A phenylalanine on a β-strand, lying between nonpolar side chains and a loop aspartate, marked the site studied on the target, a BFN domain-containing protein from Sulfolobaceae. All structures and outcomes described here were predicted by computation, and none was measured.

The target sequence was: MSQDNSEELIKVEKVEAFFYPIHGIPTMVLYLEDGREFKMFQIPPEIVIALNRLQEKRDYEELLRGDKRENIYDVLAFSSEIKDQLSKIINRVIINDVNEEYGVYIATVEFKFDGVIIEKQLIPSHAVFLAIVSNRPIYVKKNLVDEQEKQERKSGEDV

The starting minibinder, of 82 residues, was: QYFSVKDLLKIMKRTFKKLKKEYKLDDKEAEVLKFVLKFVLAIIPSDDSPEQPIVVGPDGKRYPLPKAESDVIDELDKLLNQ

The predicted pose of the binder on its target:
Amino acid sequence: MSQDNSEELIKVEKVEAFFYPIHGIPTMVLYLEDGREFKMFQIPPEIVIALNRLQEKRDYEELLRGDKRENIYDVLAFSSEIKDQLSKIINRVIINDVNEEYGVYIATVEFKFDGVIIEKQLIPSHAVFLAIVSNRPIYVKKNLVDEQEKQERKSGEDV
Amino acid sequence: QYFSVKDLLKIMKRTFKKLKKEYKLDDKEAEVLKFVLKFVLAIIPSDDSPEQPIVVGPDGKRYPLPKAESDVIDELDKLLNQ
Repeated sequence: MSQDNSEELIKVEKVEAFFYPIHGIPTMVLYLEDGREFKMFQIPPEIVIALNRLQEKRDYEELLRGDKRENIYDVLAFSSEIKDQLSKIINRVIINDVNEEYGVYIATVEFKFDGVIIEKQLIPSHAVFLAIVSNRPIYVKKNLVDEQEKQERKSGEDV
Repeated sequence: QYFSVKDLLKIMKRTFKKLKKEYKLDDKEAEVLKFVLKFVLAIIPSDDSPEQPIVVGPDGKRYPLPKAESDVIDELDKLLNQ
């Protein structure tokens, strides 16, 4: 394990998306290689639907009751020709920053072109979905995980 | 200091040729790769975006990418079809 520094990355091993039980808040959970979780709330509901359809989750198929209408994320997820070529130019996705004024996370997508990398900032749930459909790795900066964990403890203590 | 857009287009053309050869792409697959390359170029933000994309060159150094001219997609298309 590397020392605690702001540039250390933790690889994502598994991604789940769901509607949180009480209010149906569309949520994405990243399961990290160090055993921790990184959570993002209020993601596009269409990503929850498309990801669960892609992962063949039985519960979501039954909930949709055979609704065959695809959203734009479904179109990307099930366009095998586009995914095949996209996987050749996407390097990785990193959730690497936070806009503290608005409390929103920022992700970077790396596009690779023969020894050159172009970095583009995206909304994290969009970037994660892009990585999944392109079969490319996803990382989160350790300090973001540490800070989210700390904030969760403080919320429990304030009650 | 900015990364040259003309250099980027040349690198994207070189990437296309290299991937086409490496993966032995047929005509349909090659057209899809051209589309994907043009799409990626089109989503790179202009100077009007608050977040400029960063290019990491072969030297490992980080450069901002300047505002794309309105015709860069057409220019890439011409290069890919030479």

Two binder helices surrounded that phenylalanine, target Phe113, while a binder strand paired with target Ile117 and Glu119. Each variant was made from, and compared with, the best binder so far, called the working design. Residues cited with numbers up to 65 belong to the binder, and higher numbers to the target.

In the model, Thr15Ile with Pro58Thr appeared to leave the binder far worse at binding. On the first helix, Thr15 had packed against target Phe113 and hydrogen-bonded to the Asp114 backbone. Isoleucine touched both but had no hydroxyl for that bond, a plausible cost. Loop residue 58 also shifted from Val116 to Gly115.

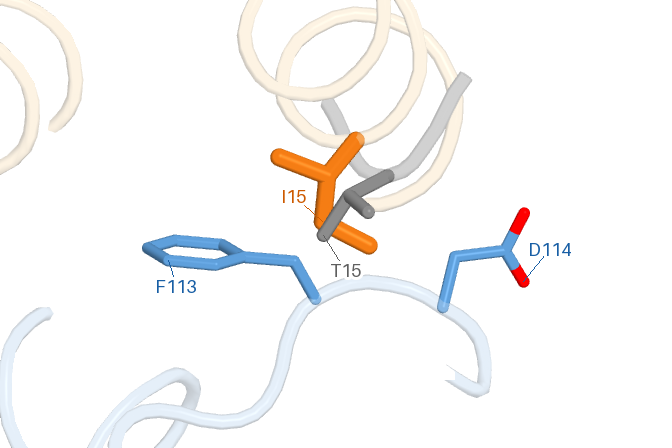
Thr15Ile beside target Phe113 and Asp114, with the old side chain gray, the new one orange and target residues blue. Only one of the repeated predictions is pictured each time, with dashes for its possible hydrogen bonds; a bond that most other predictions lack is treated as absent in the text.

In the Val40Gln and Ile43Val variant, predicted recognition was poorer than in the working design. On the second helix, Gln40 kept target Phe111 and traded Ile89 for Phe113, placing an amide in nonpolar surroundings that probably suited it poorly. A backbone hydrogen bond to Lys120 passed from residue 43 to residue 40.

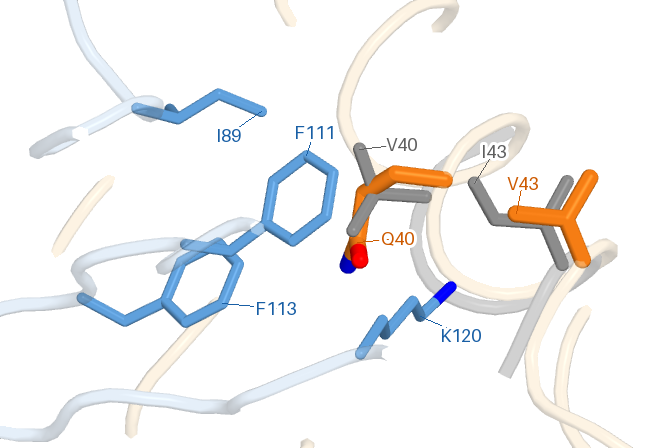
Val40Gln and Ile43Val with target Ile89, Phe111, Phe113 and Lys120.

With Leu8Phe and Tyr23Leu included, the binder was expected to fall far short of the working design. These first-helix positions had rested against target Ile118 and Lys88, respectively. No reliable pose emerged, so neither the added ring nor the removed one could be singled out.

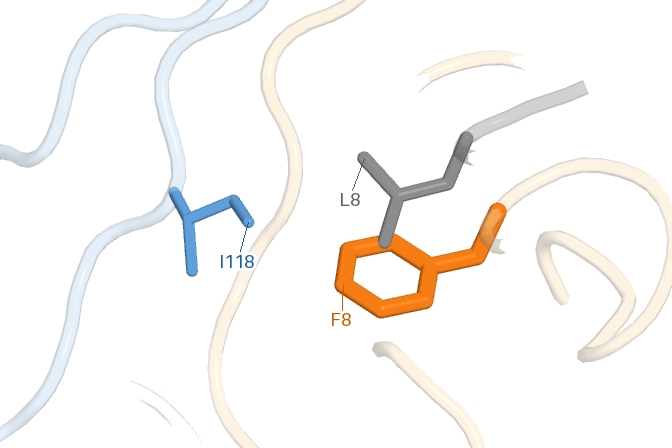
Leu8Phe beside target Ile118.

Glu51Asp with Gly57Ile appeared to improve modelled binding. In a binder loop, the shorter Asp51 settled against target Gln121, which glutamate had only grazed, while Ile57 on the strand remained marginal to Gly115 and Val116. Elsewhere, Ile44 gained Phe111 and Phe113, and Arg14 bonded to the Asp114 backbone, suggesting a partly indirect benefit. Both edits entered the working design.

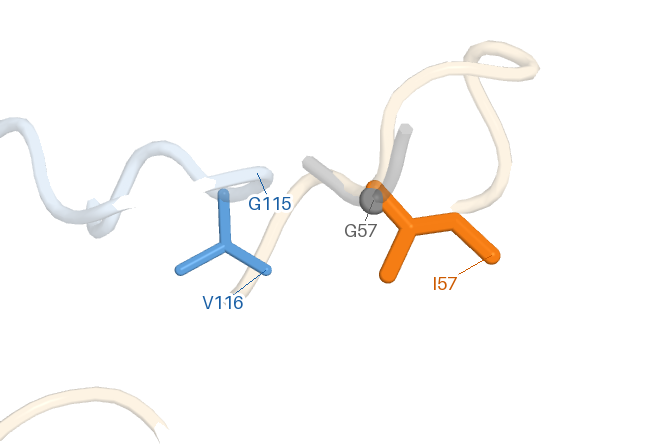
Gly57Ile beside target Gly115 and Val116.

In the Val32Asn and Leu33Glu variant, computed recognition was far poorer. Val32 had fitted against Glu81, Ile82 and Gln85 on a target helix, which asparagine scarcely reached. Glu33 kept Gln85 but lost Ile89. Polar groups probably made poor cover for the two target isoleucines.

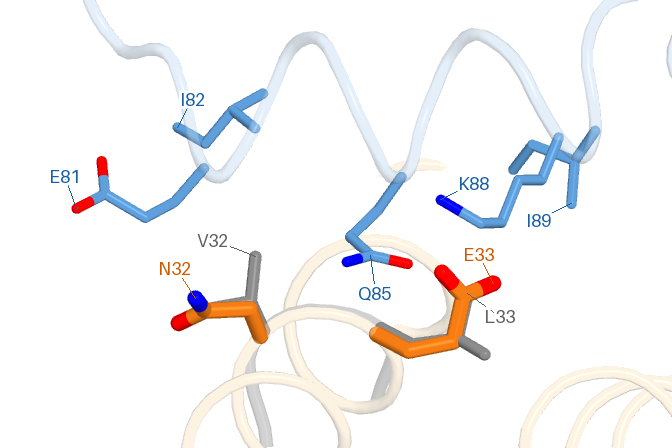
Val32Asn and Leu33Glu with target Glu81, Ile82, Gln85, Lys88 and Ile89.

Carrying Val32Leu and Ile44Trp, the binder was predicted to underperform the working design. Leu32 retained only target Glu81. Ile44 had packed among Phe111, Phe113 and Ile118, with a backbone hydrogen bond to Lys120, whereas tryptophan found no stable contact. Both replacements were hydrophobic but may have been too bulky.

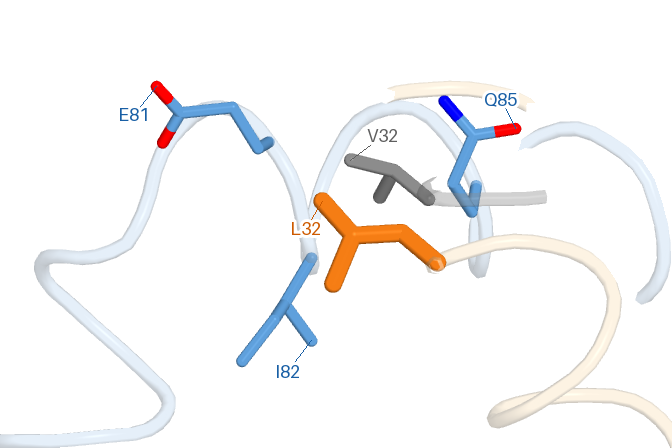
Val32Leu with target Glu81, Ile82 and Gln85.

In the model, Ile43Glu with Ile54Tyr weakened binding. Tyr54 preserved the strand's backbone pairing with target Glu119. Glu43 gave up light contacts with Phe111 and Lys120, and neighbouring Ile44 lost both phenylalanines, perhaps because a charge at its edge disturbed the nonpolar cluster.

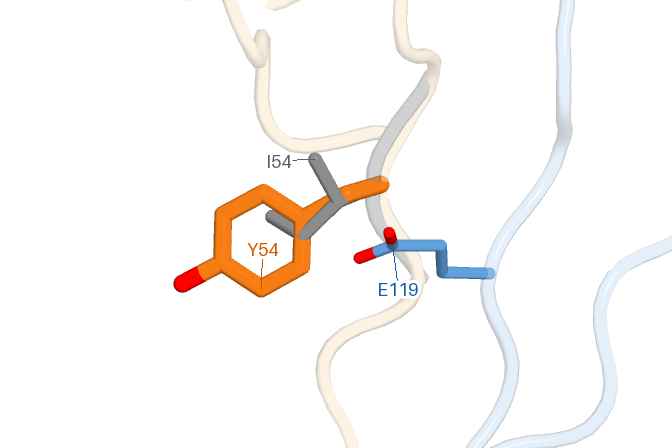
Ile54Tyr beside target Glu119.

In the Tyr23Asn and Glu29Pro variant, predicted recognition fell sharply. Tyr23 had lain against target Lys88, while Glu29 only brushed Gln85. Asparagine removed an aromatic surface and proline may have strained the second helix, but the pose was too uncertain to support either explanation.

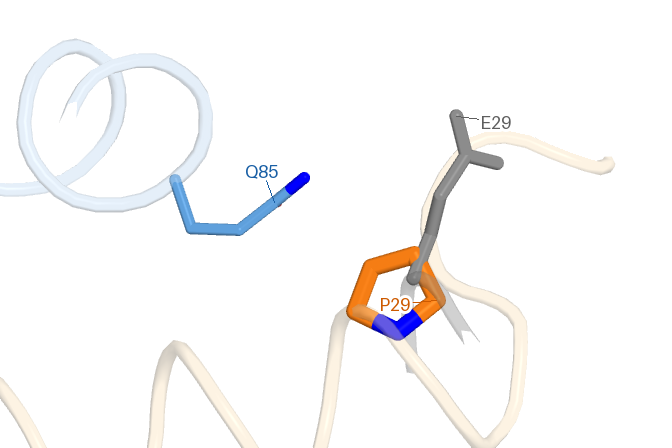
Glu29Pro near target Gln85, laid onto the working design's pose.

With Thr15Ile and Ile54Met present, the binder was expected to trail the working design by a wide margin. Met54 kept the backbone bond to target Glu119. Ile15 again lacked threonine's bond to the Asp114 backbone, and Arg14 lost its own. The recurrence pointed to the threonine hydroxyl, although Thr15Ile was not tested alone.

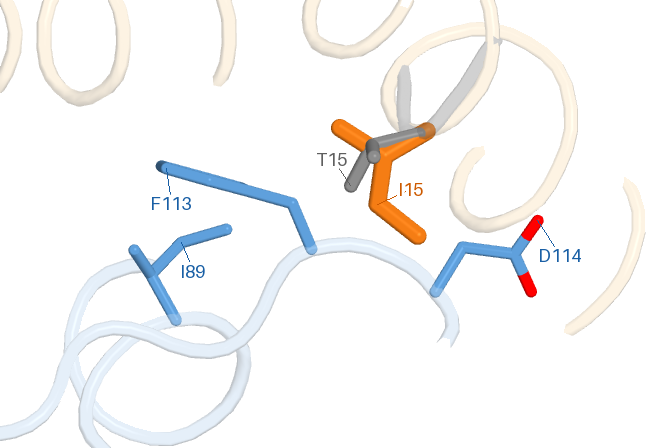
Thr15Ile with target Ile89, Phe113 and Asp114.

Ile44Tyr with Arg62Glu left modelled binding far worse. Tyrosine abandoned the target's Phe111, Phe113 and Ile118 cluster and merely skimmed Lys120. On the binder's second strand, Glu62 replaced a salt bridge to Glu119 with a presumably repulsive pairing of negative charges.

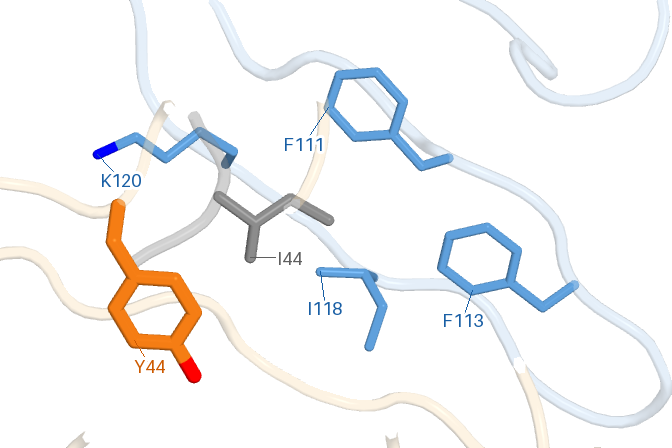
Ile44Tyr with target Phe111, Phe113, Ile118 and Lys120.

In the Phe35Ile and Ile54Phe variant, computed recognition was poorer. Residue 35, on the second helix, lost its slight contact with target Ile82, while Phe54 maintained the pairing with Glu119. As in the Tyr54 variant, Ile44 lost both phenylalanines, so a ring at position 54 may have disturbed nearby packing.

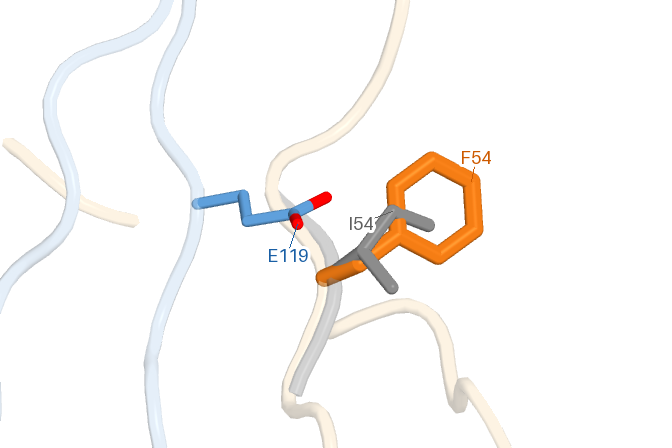
Ile54Phe beside target Glu119.

With Leu8Arg and Ile11Lys included, the binder was predicted to underperform severely. Leu8 had covered target Ile118, and Ile11 had covered Val116. The variant could not be placed with confidence, but burying charges against these nonpolar strand residues would probably have been costly.

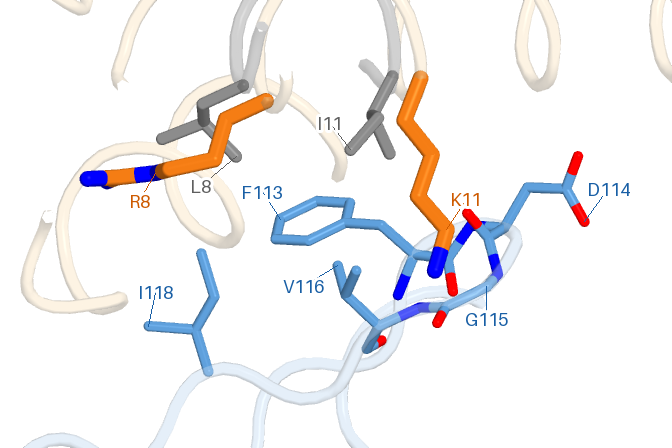
Leu8Arg and Ile11Lys near target Phe113, Val116 and Ile118, laid onto the working design's pose.

In the model, Leu37Gln with Ile44Ser made binding much worse. Leu37 had bridged target Ile89 and Phe113, adjoining the cluster held by Ile44. No dependable pose remained, plausibly because both edits stripped hydrophobic surface from the centre of the interface.

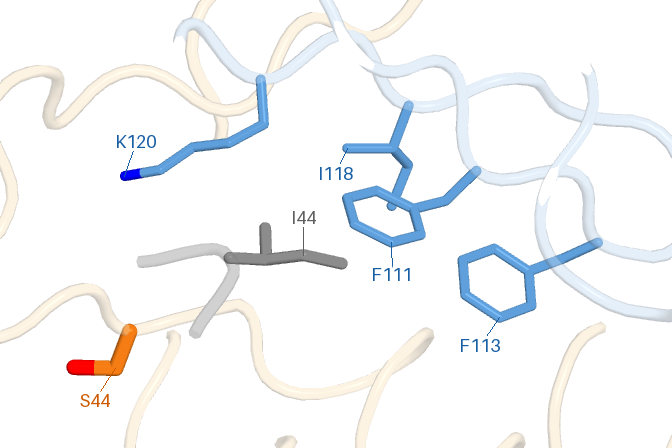
Ile44Ser near target Phe111, Phe113, Ile118 and Lys120, laid onto the working design's pose.

In the Val32Ala and Val55Ala variant, predicted recognition improved over the working design. Ala32 kept target Glu81 and Ile82 but released Gln85, and Ala55 on the strand largely withdrew from Val116 and Ile118. Although Arg14 lost contacts with Asp114, Phe3 gained Val116, Leu8 gained Phe113 and Lys28 packed against Glu81. Smaller side chains may have let their neighbours settle closer. Both edits were carried forward.

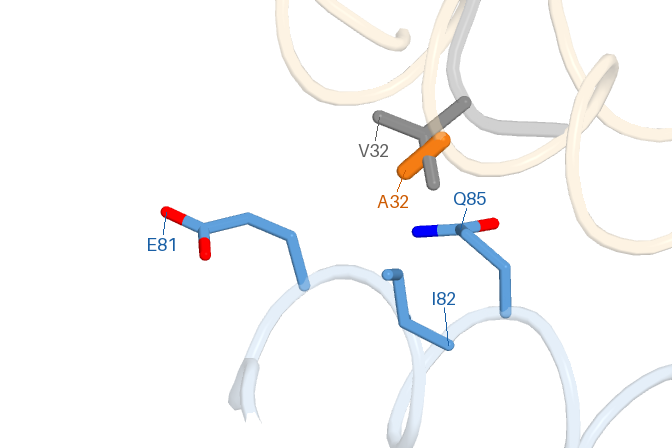
Val32Ala with target Glu81, Ile82 and Gln85.

Carrying Met12Glu and Ile43Gln, the binder was expected to bind far less well than the new working design. Met12 had contacted target Phe113, and Ile43 had contacted Phe111. Polar replacements probably suited these rings poorly, although there was no trustworthy pose to inspect.

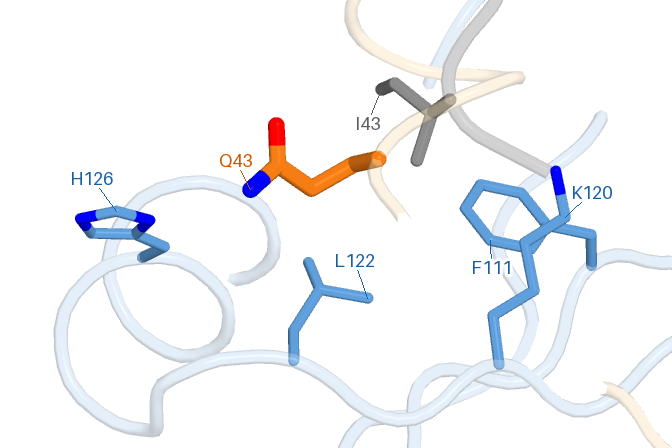
Ile43Gln with target Phe111, Lys120, Leu122 and His126.

Ile11Ala with Ala55Val appeared to weaken modelled binding. Ile11 had spanned target Phe113 and Val116, whereas alanine hardly reached Phe113, suggesting that this position needed length. The restored Val55 made only glancing contacts, and Ile44 lost Phe111 and Ile118.

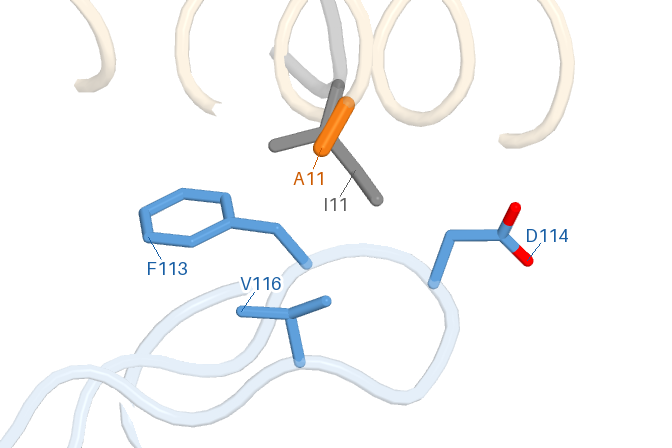
Ile11Ala with target Phe113, Asp114 and Val116.

In the Val40Gly and Ala55Ser variant, computed recognition was much poorer. Glycine removed most of the packing against target Phe111 and may have loosened the second helix. Ser55 formed a backbone bond with Ile117, but Phe3 and Leu8 lost their nonpolar contacts.

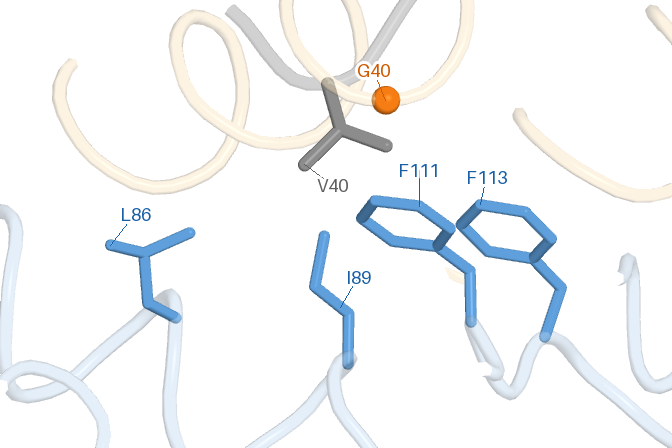
Val40Gly with target Leu86, Ile89, Phe111 and Phe113.

With Ala55Val and Ile57Gly, both returns to starting residues, the binder was predicted to underperform the working design. Val55 regained target Ile118, Gly57 only grazed Gly115, and Lys18 stopped packing against Asp114. These small changes did not clearly explain the decline.

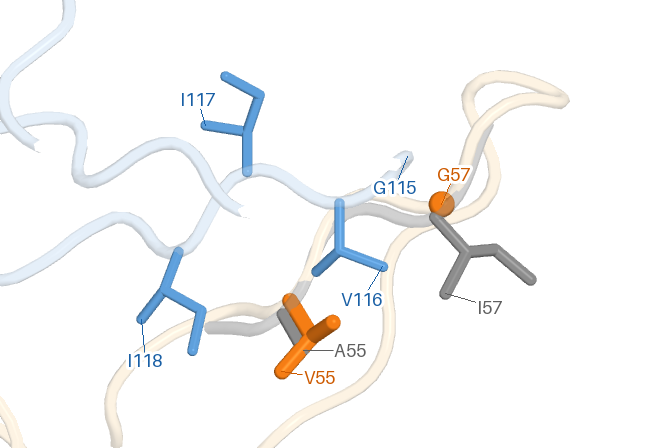
Ala55Val and Ile57Gly with target Gly115, Val116, Ile117 and Ile118.

The best design overall combined Val32Ala, Glu51Asp, Val55Ala and Gly57Ile. Its interface was modelled with confidence, and its predicted binding was far better than that of the starting design.

Its sequence was: QYFSVKDLLKIMKRTFKKLKKEYKLDDKEAEALKFVLKFVLAIIPSDDSPDQPIAVIPDGKRYPLPKAESDVIDELDKLLNQ

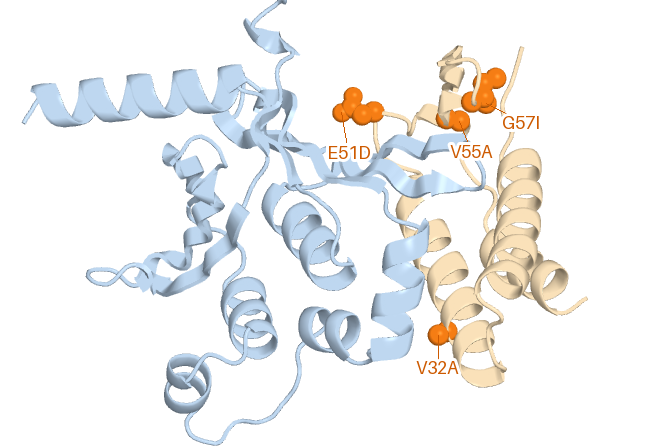
The final complex, with the target pale blue, the binder pale orange and side chains differing from the start as orange spheres.

Because edits came in pairs, preferences at single positions remained inferences. The predictions favored medium-sized nonpolar side chains over target Ile89, Phe111, Phe113, Val116 and Ile118, supplied by binder Leu8, Ile11, Met12, Leu33, Leu37, Val40, Ile43 and Ile44. Around this core they favored threonine at 15, tyrosine at 23 against Lys88, and basic residues facing target acids: Arg14 and Lys18 at Asp114, Lys28 at Glu81, and Arg62 at Glu119. Binder Ile54 and Val56 provided the backbone pairing with the target strand. Gains came from alanines at 32 and 55 together, and from Asp51 with Ile57. The predictions disfavored polar or charged groups in the core, aromatic rings at 8, 44 or 54, truncation at 11 or 40, proline in the second helix, and an acid opposite Glu119.